A nanobody against an Acb2/Tad1 hairpin domain-containing protein

The target was an Acb2/Tad1 hairpin domain-containing protein, or possibly one domain of it, with this sequence: MDNQHRQIKGYRELNQEEIDLMNEIKAKGEEMRDLIDRVRALAEQAPAEPDAREADHPMYWVRYADGSFRSGLMYLTRAVARPTSF

Its binding site was a largely helical surface, mixing aromatic and methionine side chains with arginines, together with the tail of the chain. The binder was a 124-residue nanobody that began as: QVQLQESGGGLVQPGGSLRLSCAASGFSFDDYMFSWVRQAPGEGREWVSDIQGVGPETFYADSVKGRFTIARDNVKNTLYLLMDSLKSDDTAVYYCARIEPDWDGPFDFDGTHWGQGTQVTVSS

The predicted pose of the binder on its target:
Amino acid sequence: MDNQHRQIKGYRELNQEEIDLMNEIKAKGEEMRDLIDRVRALAEQAPAEPDAREADHPMYWVRYADGSFRSGLMYLTRAVARPTSF
Amino acid sequence: QVQLQESGGGLVQPGGSLRLSCAASGFSFDDYMFSWVRQAPGEGREWVSDIQGVGPETFYADSVKGRFTIARDNVKNTLYLLMDSLKSDDTAVYYCARIEPDWDGPFDFDGTHWGQGTQVTVSS
């Protein structure tokens, strides 16, 4: 809602459109987390792991998706906020 | 406990090269994204480069693109920054940072573990 980044010295003031996008990105991230958690629960119920010790267990794909989406959300936020200092 | 220790800084002439290292311990290095950031005297911290934990992607600030290379060695649990064609504007304390992107916030270095920094000075 407001410019939470203002407490960081040197950060840029956001206009209303940018604030709205930041809030929407946060809301979508929470929805994606819930979806990932549901898929993780399904993957944890899978009883068999391959005898071949391959990395194709469903949890491998869940971990990869989790990391990829979280990194993507971070970069979307950077694209909107375009911080001048970290 | 989590520890990050930068090294490899020093005094170098313009056009010179340095390799910074960030030795990590106390956590599973492979699972994390890392950043290099730098802070010149009297300035805020400037993002330099990121390297992903889950894939091969690397990212660079425009001010260093083509001159700096971020790399990681998951066997040695060490993050590197290879700096070529150094300029006086690159003079700063360089920090490595462990980054854990999160679902419910923007990029946020609060709560990110930081090293102590290593000084790079580029002067003739």
């Amino acid at each position: 809602m407001d410019n939470q980044h203002r407490q960081i010295k040197g950060y840029r003031e956001l206009n209303q459109e940018e604030i709205d996008l930041m809030n929407e990105i946060k809301a979508k991230g929470e929805e994606m987390r819930d979806l990932i958690d549901r898929v993780r629960a399904l993957a944890e119920q899978a009883p068999a792991e391959p005898d071949a010790r391959e990395a194709d267990h469903p949890m491998y794909w869940v971990r990869y998706a989790d990391g990829s989406f979280r990194s993507g959300l971070m970069y979307l936020t950077r694209a909107v906020a375009r911080p001048t200092s970290f | 406990q989590v520890q990050l220790q930068e090294s490899g800084g020093g005094l170098v002439q313009p056009g010179g090269s340095l390799r910074l290292s960030c030795a990590a311990s106390g956590f599973s290095f492979d699972d994390y994204m890392f950043s290099w950031v730098r802070q010149a005297p009297g300035e805020g911290r400037e993002w330099v480069s990121d390297i992903q934990g889950v894939g091969p992607e690397t990212f660079y600030a425009d001010s260093v693109k083509g001159r700096f290379t971020i790399a990681r060695d998951n066997v040695k649990n060490t993050l590197y920054l290879l700096m070529d064609s150094l300029k006086s504007d690159d003079t700063a304390v360089y920090y490595c940072a462990r980054i854990e992107p999160d679902w419910d916030g923007p990029f946020d270095f609060d709560g990110t573990h930081w090293g102590q920094g290593t000084q790079v000075t580029v002067s003739s």

Residues are numbered sequentially along each chain, not by an antibody scheme, and every swap refers to the binder. All structures were computed, and each verdict on binding came from prediction rather than measurement.

At the start, W103 in the binder's CDR3 loop lay among target G29, M32, R33, I36, D66, F69, R70 and L73. In the same loop, P101 hydrogen-bonded through its backbone to target R70, and F107 rested on target M74 and T77. Binder M33 in CDR1 and D50, Q52 and F59 in CDR2 gathered around target Y75, while framework R45 and W47 and CDR3 F109 met the target's terminal F86. Each round was compared with the working design, the best one up to that point.

1. With V54G, G55E, D104F and F109L, the design ranked worse. In CDR2, V54 had rested on target Y64 and G67, and G55 had grazed Y64. In CDR3, D104 had lain at the edge of target K26 and R33, and F109 against target F86. Shrinking residues 54 and 109 may have cost nonpolar contact, but the variant could not be placed reliably, so the cause stayed open.

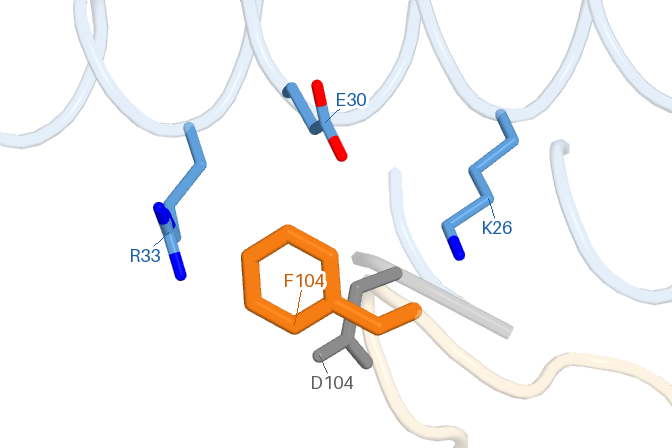
Binder swap D104F beside target K26, E30 and R33, with the old side chain gray, the new one orange and the target's residues blue. In every panel, a dashed line is a polar contact in that particular model; the discussion ignores those that don't recur across predictions.

2. E100A, alone in CDR3, weakened the modelled interaction. The glutamate had made only marginal contact with target R70, and the alanine variant had no dependable pose. An acid can attract an arginine without close packing, so the loss of charge was a plausible explanation.

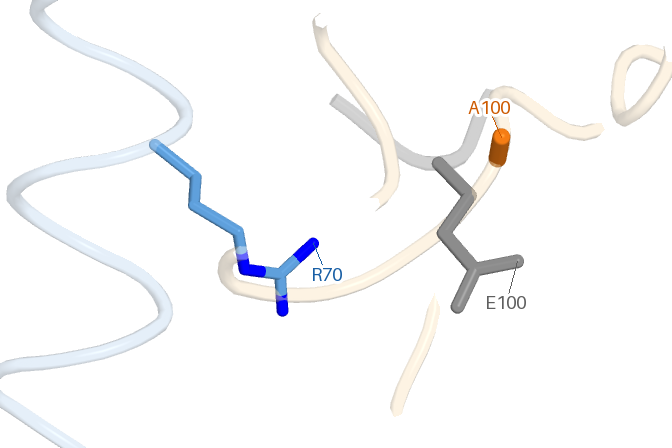
E100A near target R70, with the variant laid onto the earlier design's pose.

3. The CDR3 pair I99G and W103L gave a poorer predicted binder. I99 had only brushed target M74, whereas W103 had spanned the helical patch that includes target M32, F69 and L73. The new contacts were uncertain. Leucine probably could not cover as much as an indole ring, though glycine might also have loosened the loop.

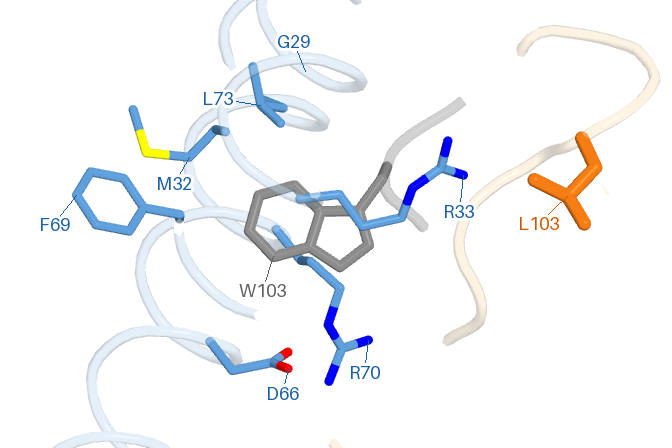
W103L among target M32, R33, F69, R70 and L73, superimposed on the earlier pose.

4. D50E, P101N, F107V and F109Y together ranked worse. Binder D50 had formed a hydrogen bond to target Y75 and a salt bridge with target R78. The CDR3 residues had supplied nonpolar contact, P101 and F107 around target M74 and F109 at target F86. No trustworthy arrangement emerged for the variant, and the loss could not be assigned to one swap.

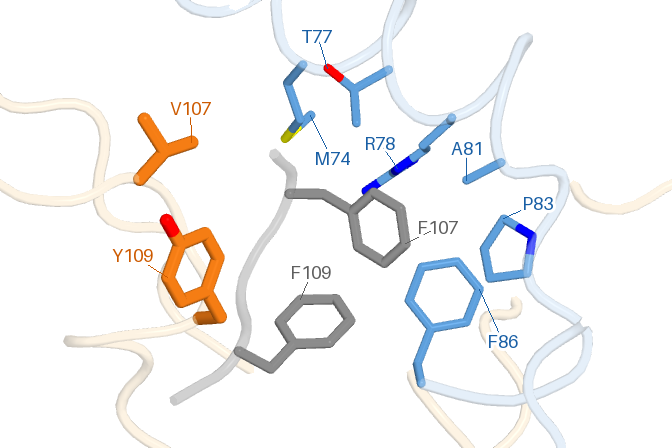
F109Y and F107V on the earlier pose, with target M74, T77, R78 and F86.

5. The modelled interaction got weaker with Q52Y, P101A, F107M and F109Y. Binder Q52 had hydrogen-bonded to target S71 and Y75, a geometry that a bulky tyrosine might not reproduce. The other swaps altered rings that had lain against target M74 or F86. With the variant's position unresolved, either kind of change could have been responsible.

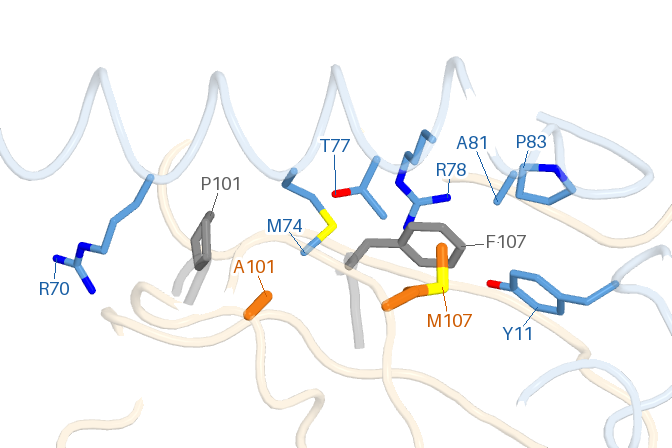
F107M and P101A with target R70, M74, T77 and R78.

6. P101V, W103Y, P106F and F109L, all in CDR3, made a poorer predicted binder. The model did not settle on a reliable complex. Tyrosine kept an aromatic ring at 103, but a smaller and more polar one for the patch around target F69. Removing both prolines could also have changed the shape of the loop that presented it.

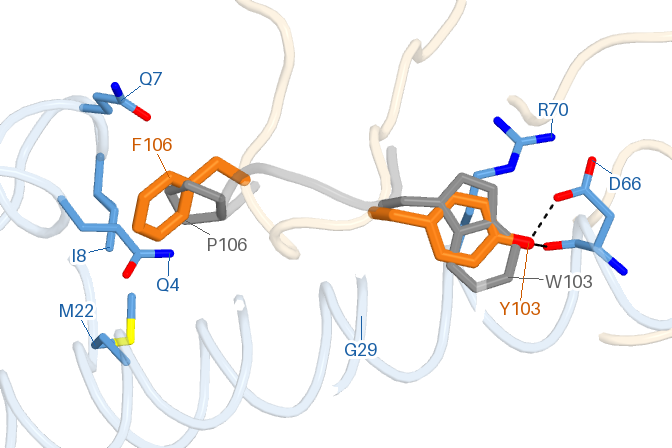
W103Y and P106F with target I8, M22, G29, D66 and R70.

7. Carrying just P101V and P106F, the design ranked worse. Binder P101 had fitted against target R70, S71 and M74, while P106 had skimmed target M22 and T77. What replaced those contacts was unclear. This pair was therefore unfavorable even with W103 and F109 intact, although its two swaps were not separated.

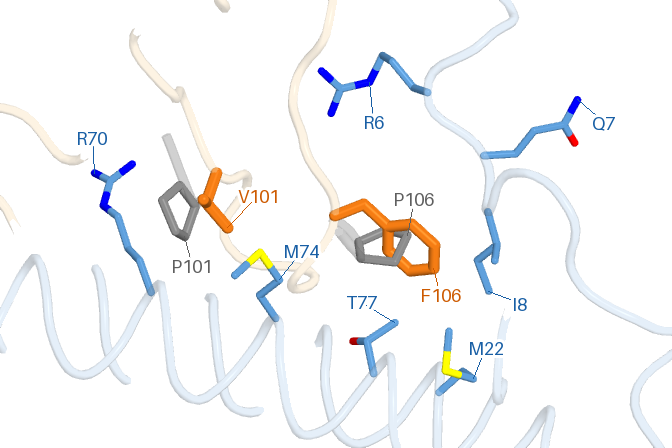
P106F and P101V with target I8, M22, R70, M74 and T77.

8. G55F with P101E weakened the modelled interaction. The first added a large ring near target Y64, and the second put an acid where proline had met target R70 and M74. A neighboring arginine does not guarantee a salt bridge, and burying a charge beside methionine may have been costly, but there was no credible pose to check. The starting sequence remained the working design.

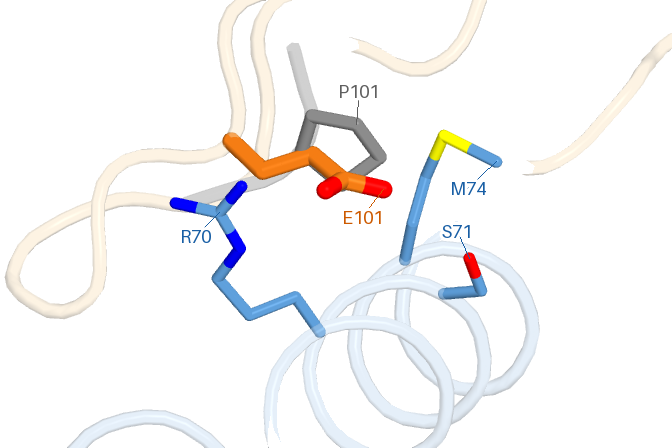
P101E beside target R70, S71 and M74.

9. P106L on its own produced a better predicted binder. Leucine touched target M22 and T77 as lightly as proline had, so its own contacts did not explain the gain. Its CDR3 neighbors changed instead: D104 settled against target K26, and the backbone of G105 gained a hydrogen bond to target T77. Releasing proline's backbone constraint may have let the loop fit more closely. L106 was carried forward.

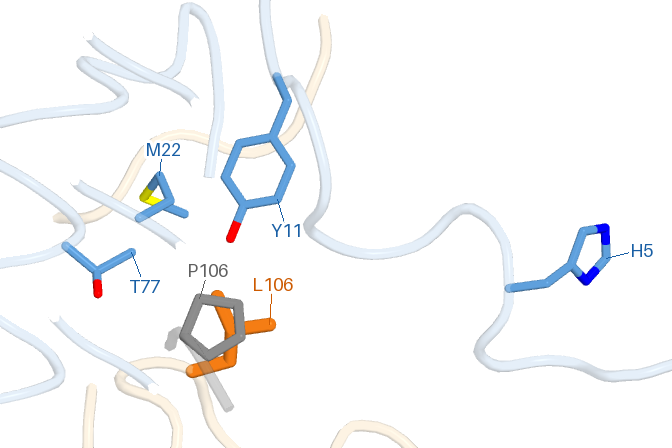
P106L with target H5, Y11, M22 and T77.

10. The single swap W103H ranked far worse. Tryptophan had covered target G29, M32, F69 and L73 and lain against target R33 and R70, whereas the histidine variant could not be positioned with confidence. A smaller, more polar ring presumably left much of that surface unfilled. This round isolated the importance of W103, which stayed in the working design.

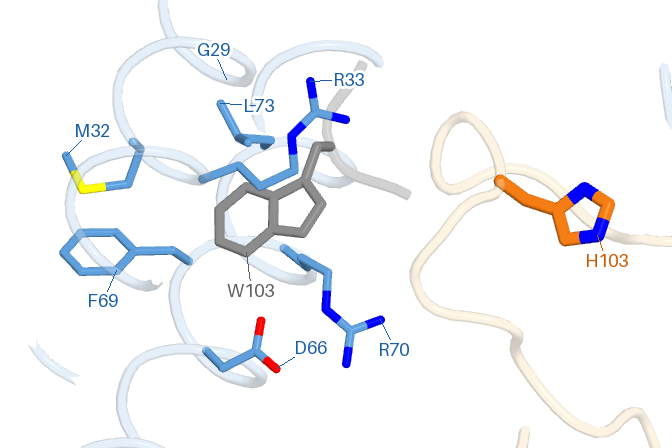
W103H overlaid on the earlier pose, among target G29, M32, R33, F69, R70 and L73.

11. M33W, D50A, E57T and P101I strengthened the modelled interaction. In a shifted pose, W33 kept methionine's contacts with target M74 and Y75 and added a hydrogen bond to target S71, as an indole's broad face and NH group allow. In CDR2, T57 lay against target Y75 and hydrogen-bonded to it, where glutamate had merely grazed target Y64. Binder A50 gave up the bonds to target Y75 and R78 and met target F86, while I101 preserved proline's contacts. Binder W47 also reached target S85, and F59 reached target M74 and R78. The new fit apparently outweighed a lost salt bridge, and all four swaps were kept, with none individually credited.

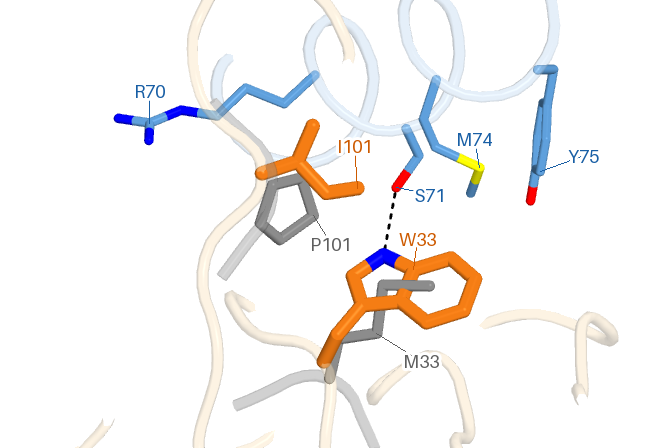
P101I and M33W with target R70, S71, M74 and Y75.

12. A poorer predicted binder came from D31Y, A50W, I101Q and L106E. In CDR1, Y31 traded a salt bridge with target R63 for contact with target Y64 and G67, while W50 in CDR2 still met target F86. Binder Q101 kept the backbone bond to target R70 but lost isoleucine's packing, and E106 only skimmed target T77, on which leucine had by then come to rest. Binder W47, T57 and F59 also lost contacts. Polar side chains at 101 and 106 may have suited this surface less well, and the set was dropped.

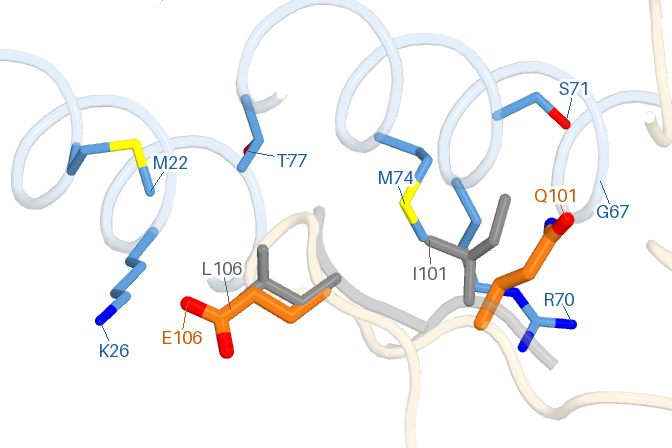
L106E and I101Q with target M22, R70, S71, M74 and T77.

13. With F107V and T112I in CDR3, the design ranked better. Valine let go of target M74 but held target F86, and residue 112 had no lasting target contact in either form. Binder W33 gained contact with target F86 as F109 lost it, W103 regained target I36, and L106 reached target I8. A smaller residue at 107 may have given its neighbors room, though an indirect effect of I112 was possible. Both swaps were kept. F107V had belonged to a losing set in round 4, so a group's result need not apply to each member.

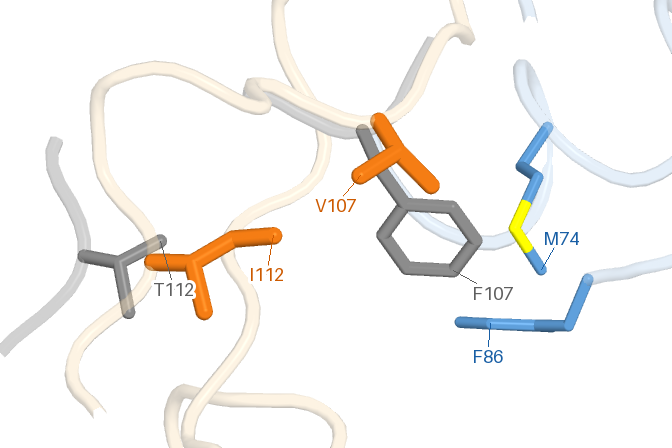
F107V and T112I with target M74 and F86.

14. The modelled interaction became weaker after W33L, V54I, I101P and F109L. Binder L33 retained target Y75 but lost the hydrogen bond to target S71 and the contacts with target M74 and F86. Binder W47, A50 and Q52 each lost an interaction too. There were gains: I54 spread onto target Y60 and R63, P101 added target S71, L109 met target K9, and binder D30 and D31 bonded to target R63 and R70, respectively. These seemingly could not repay the losses around the central tryptophan, and the working design stood.

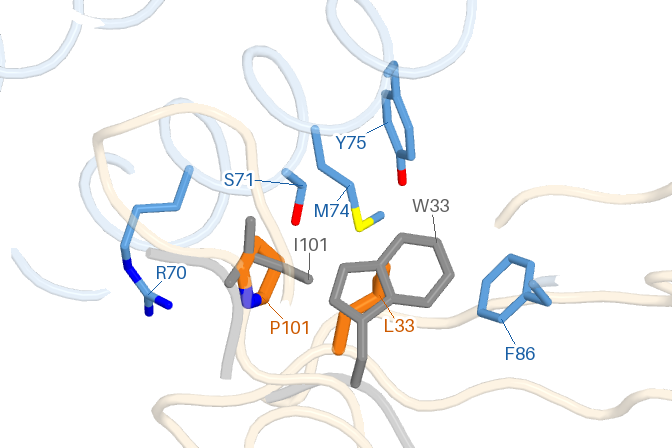
W33L and I101P with target R70, S71, M74, Y75 and F86.

15. F34M in CDR1 and D102G in CDR3 yielded a better predicted binder. Residue 34 had no persistent contact with the target before or after, and glycine at 102 removed a salt bridge with target R6. Binder F59 gained target S85 and left target R78, while W47 lost target S85 and Q52 lost its hydrogen bond to target S71. These contacts did not explain the improvement, which might have come from internal packing or backbone freedom beside W103. Both swaps joined the working design.

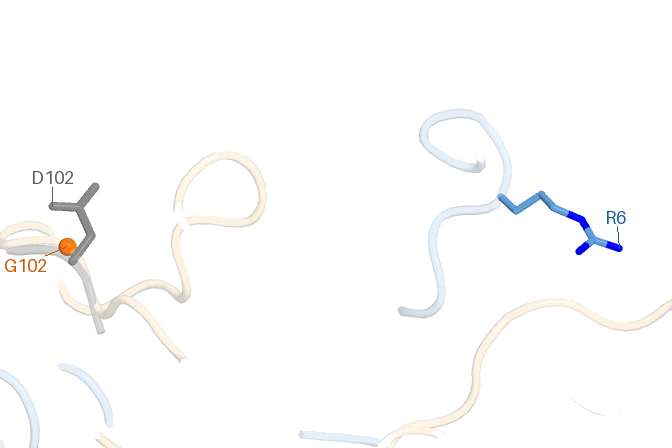
D102G beside target R6.

16. W33Q, I101Y, G105W and D110Y made the modelled interaction far weaker. Binder W33 had bridged target S71, M74, Y75 and F86, I101 had lain on target R70 and M74, and G105 had bonded to target T77. Binder D110 had lacked a steady partner. The variant had no reliable placement, but removing the CDR1 indole while crowding CDR3 with large rings plausibly disrupted the fit. None of these swaps was retained.

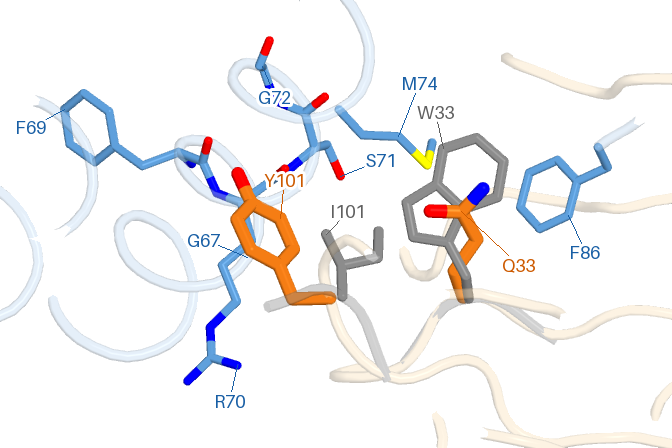
I101Y and W33Q set onto the earlier pose, with target F69, R70, S71, M74 and F86.

17. The set F59R, E100D, I101T and D104N ranked far worse. Binder F59 had rested on target S85 and F86, whereas R59 brought a positive charge close to target R78. The shorter D100 lost the salt bridge that E100 had by then formed with target R70. T101 and N104 kept their predecessors' contacts, but the pose moved, taking L106 off target T77 and V107 off target F86. Repulsion and the lost ion pair were likely contributors, though neither was isolated, and the set was discarded.

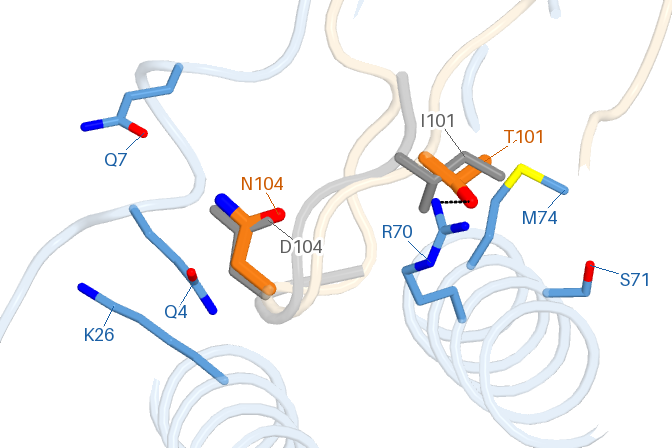
I101T and D104N with target K26, R70, S71 and M74.

The best design overall was the one from round 15, carrying M33W, F34M, D50A, E57T, P101I, D102G, P106L, F107V and T112I. It ranked far better than the start and had a confidently predicted interface. Its sequence was: QVQLQESGGGLVQPGGSLRLSCAASGFSFDDYWMSWVRQAPGEGREWVSAIQGVGPTTFYADSVKGRFTIARDNVKNTLYLLMDSLKSDDTAVYYCARIEIGWDGLVDFDGIHWGQGTQVTVSS

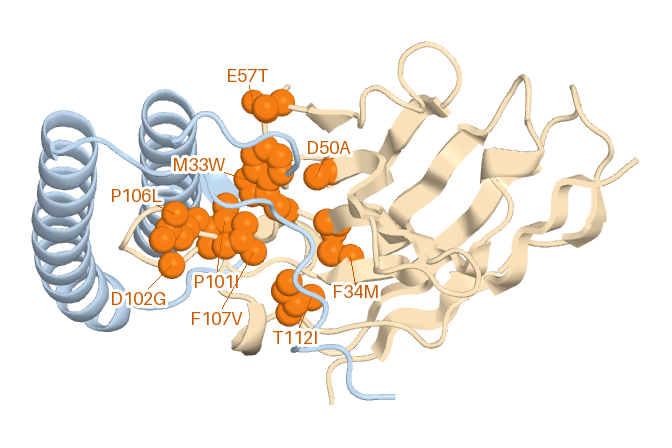
The whole final complex, with the target pale blue, the binder pale orange and the side chains that differ from the start as orange spheres.

Against this target, the predictions favored a binder built around two tryptophans. W103 covered the helical patch around target M32, F69 and L73, and had the clearest support from a single swap. W33 joined target S71, M74, Y75 and F86, although it was only ever changed in groups. Nonpolar binder residues W47, A50, F59, I99 and V107 surrounded target F86, and T57 offered a small hydroxyl-bearing side chain to target Y75. Acids met the arginines, with binder D31 at target R63 and the full length of a glutamate at 100 reaching target R70.

Within CDR3, the favored combination had isoleucine at 101, leucine at 106 and glycines at 102 and 105, with backbone hydrogen bonds from 101 to target R70 and from 105 to target T77. The predictions disfavored smaller side chains at 103 and removal of the acid at 100. On the less certain evidence of grouped swaps, they also disfavored giving up the tryptophan at 33, polar side chains at 101 or 106, bulk at 105, and a positive charge at 59 beside target R78.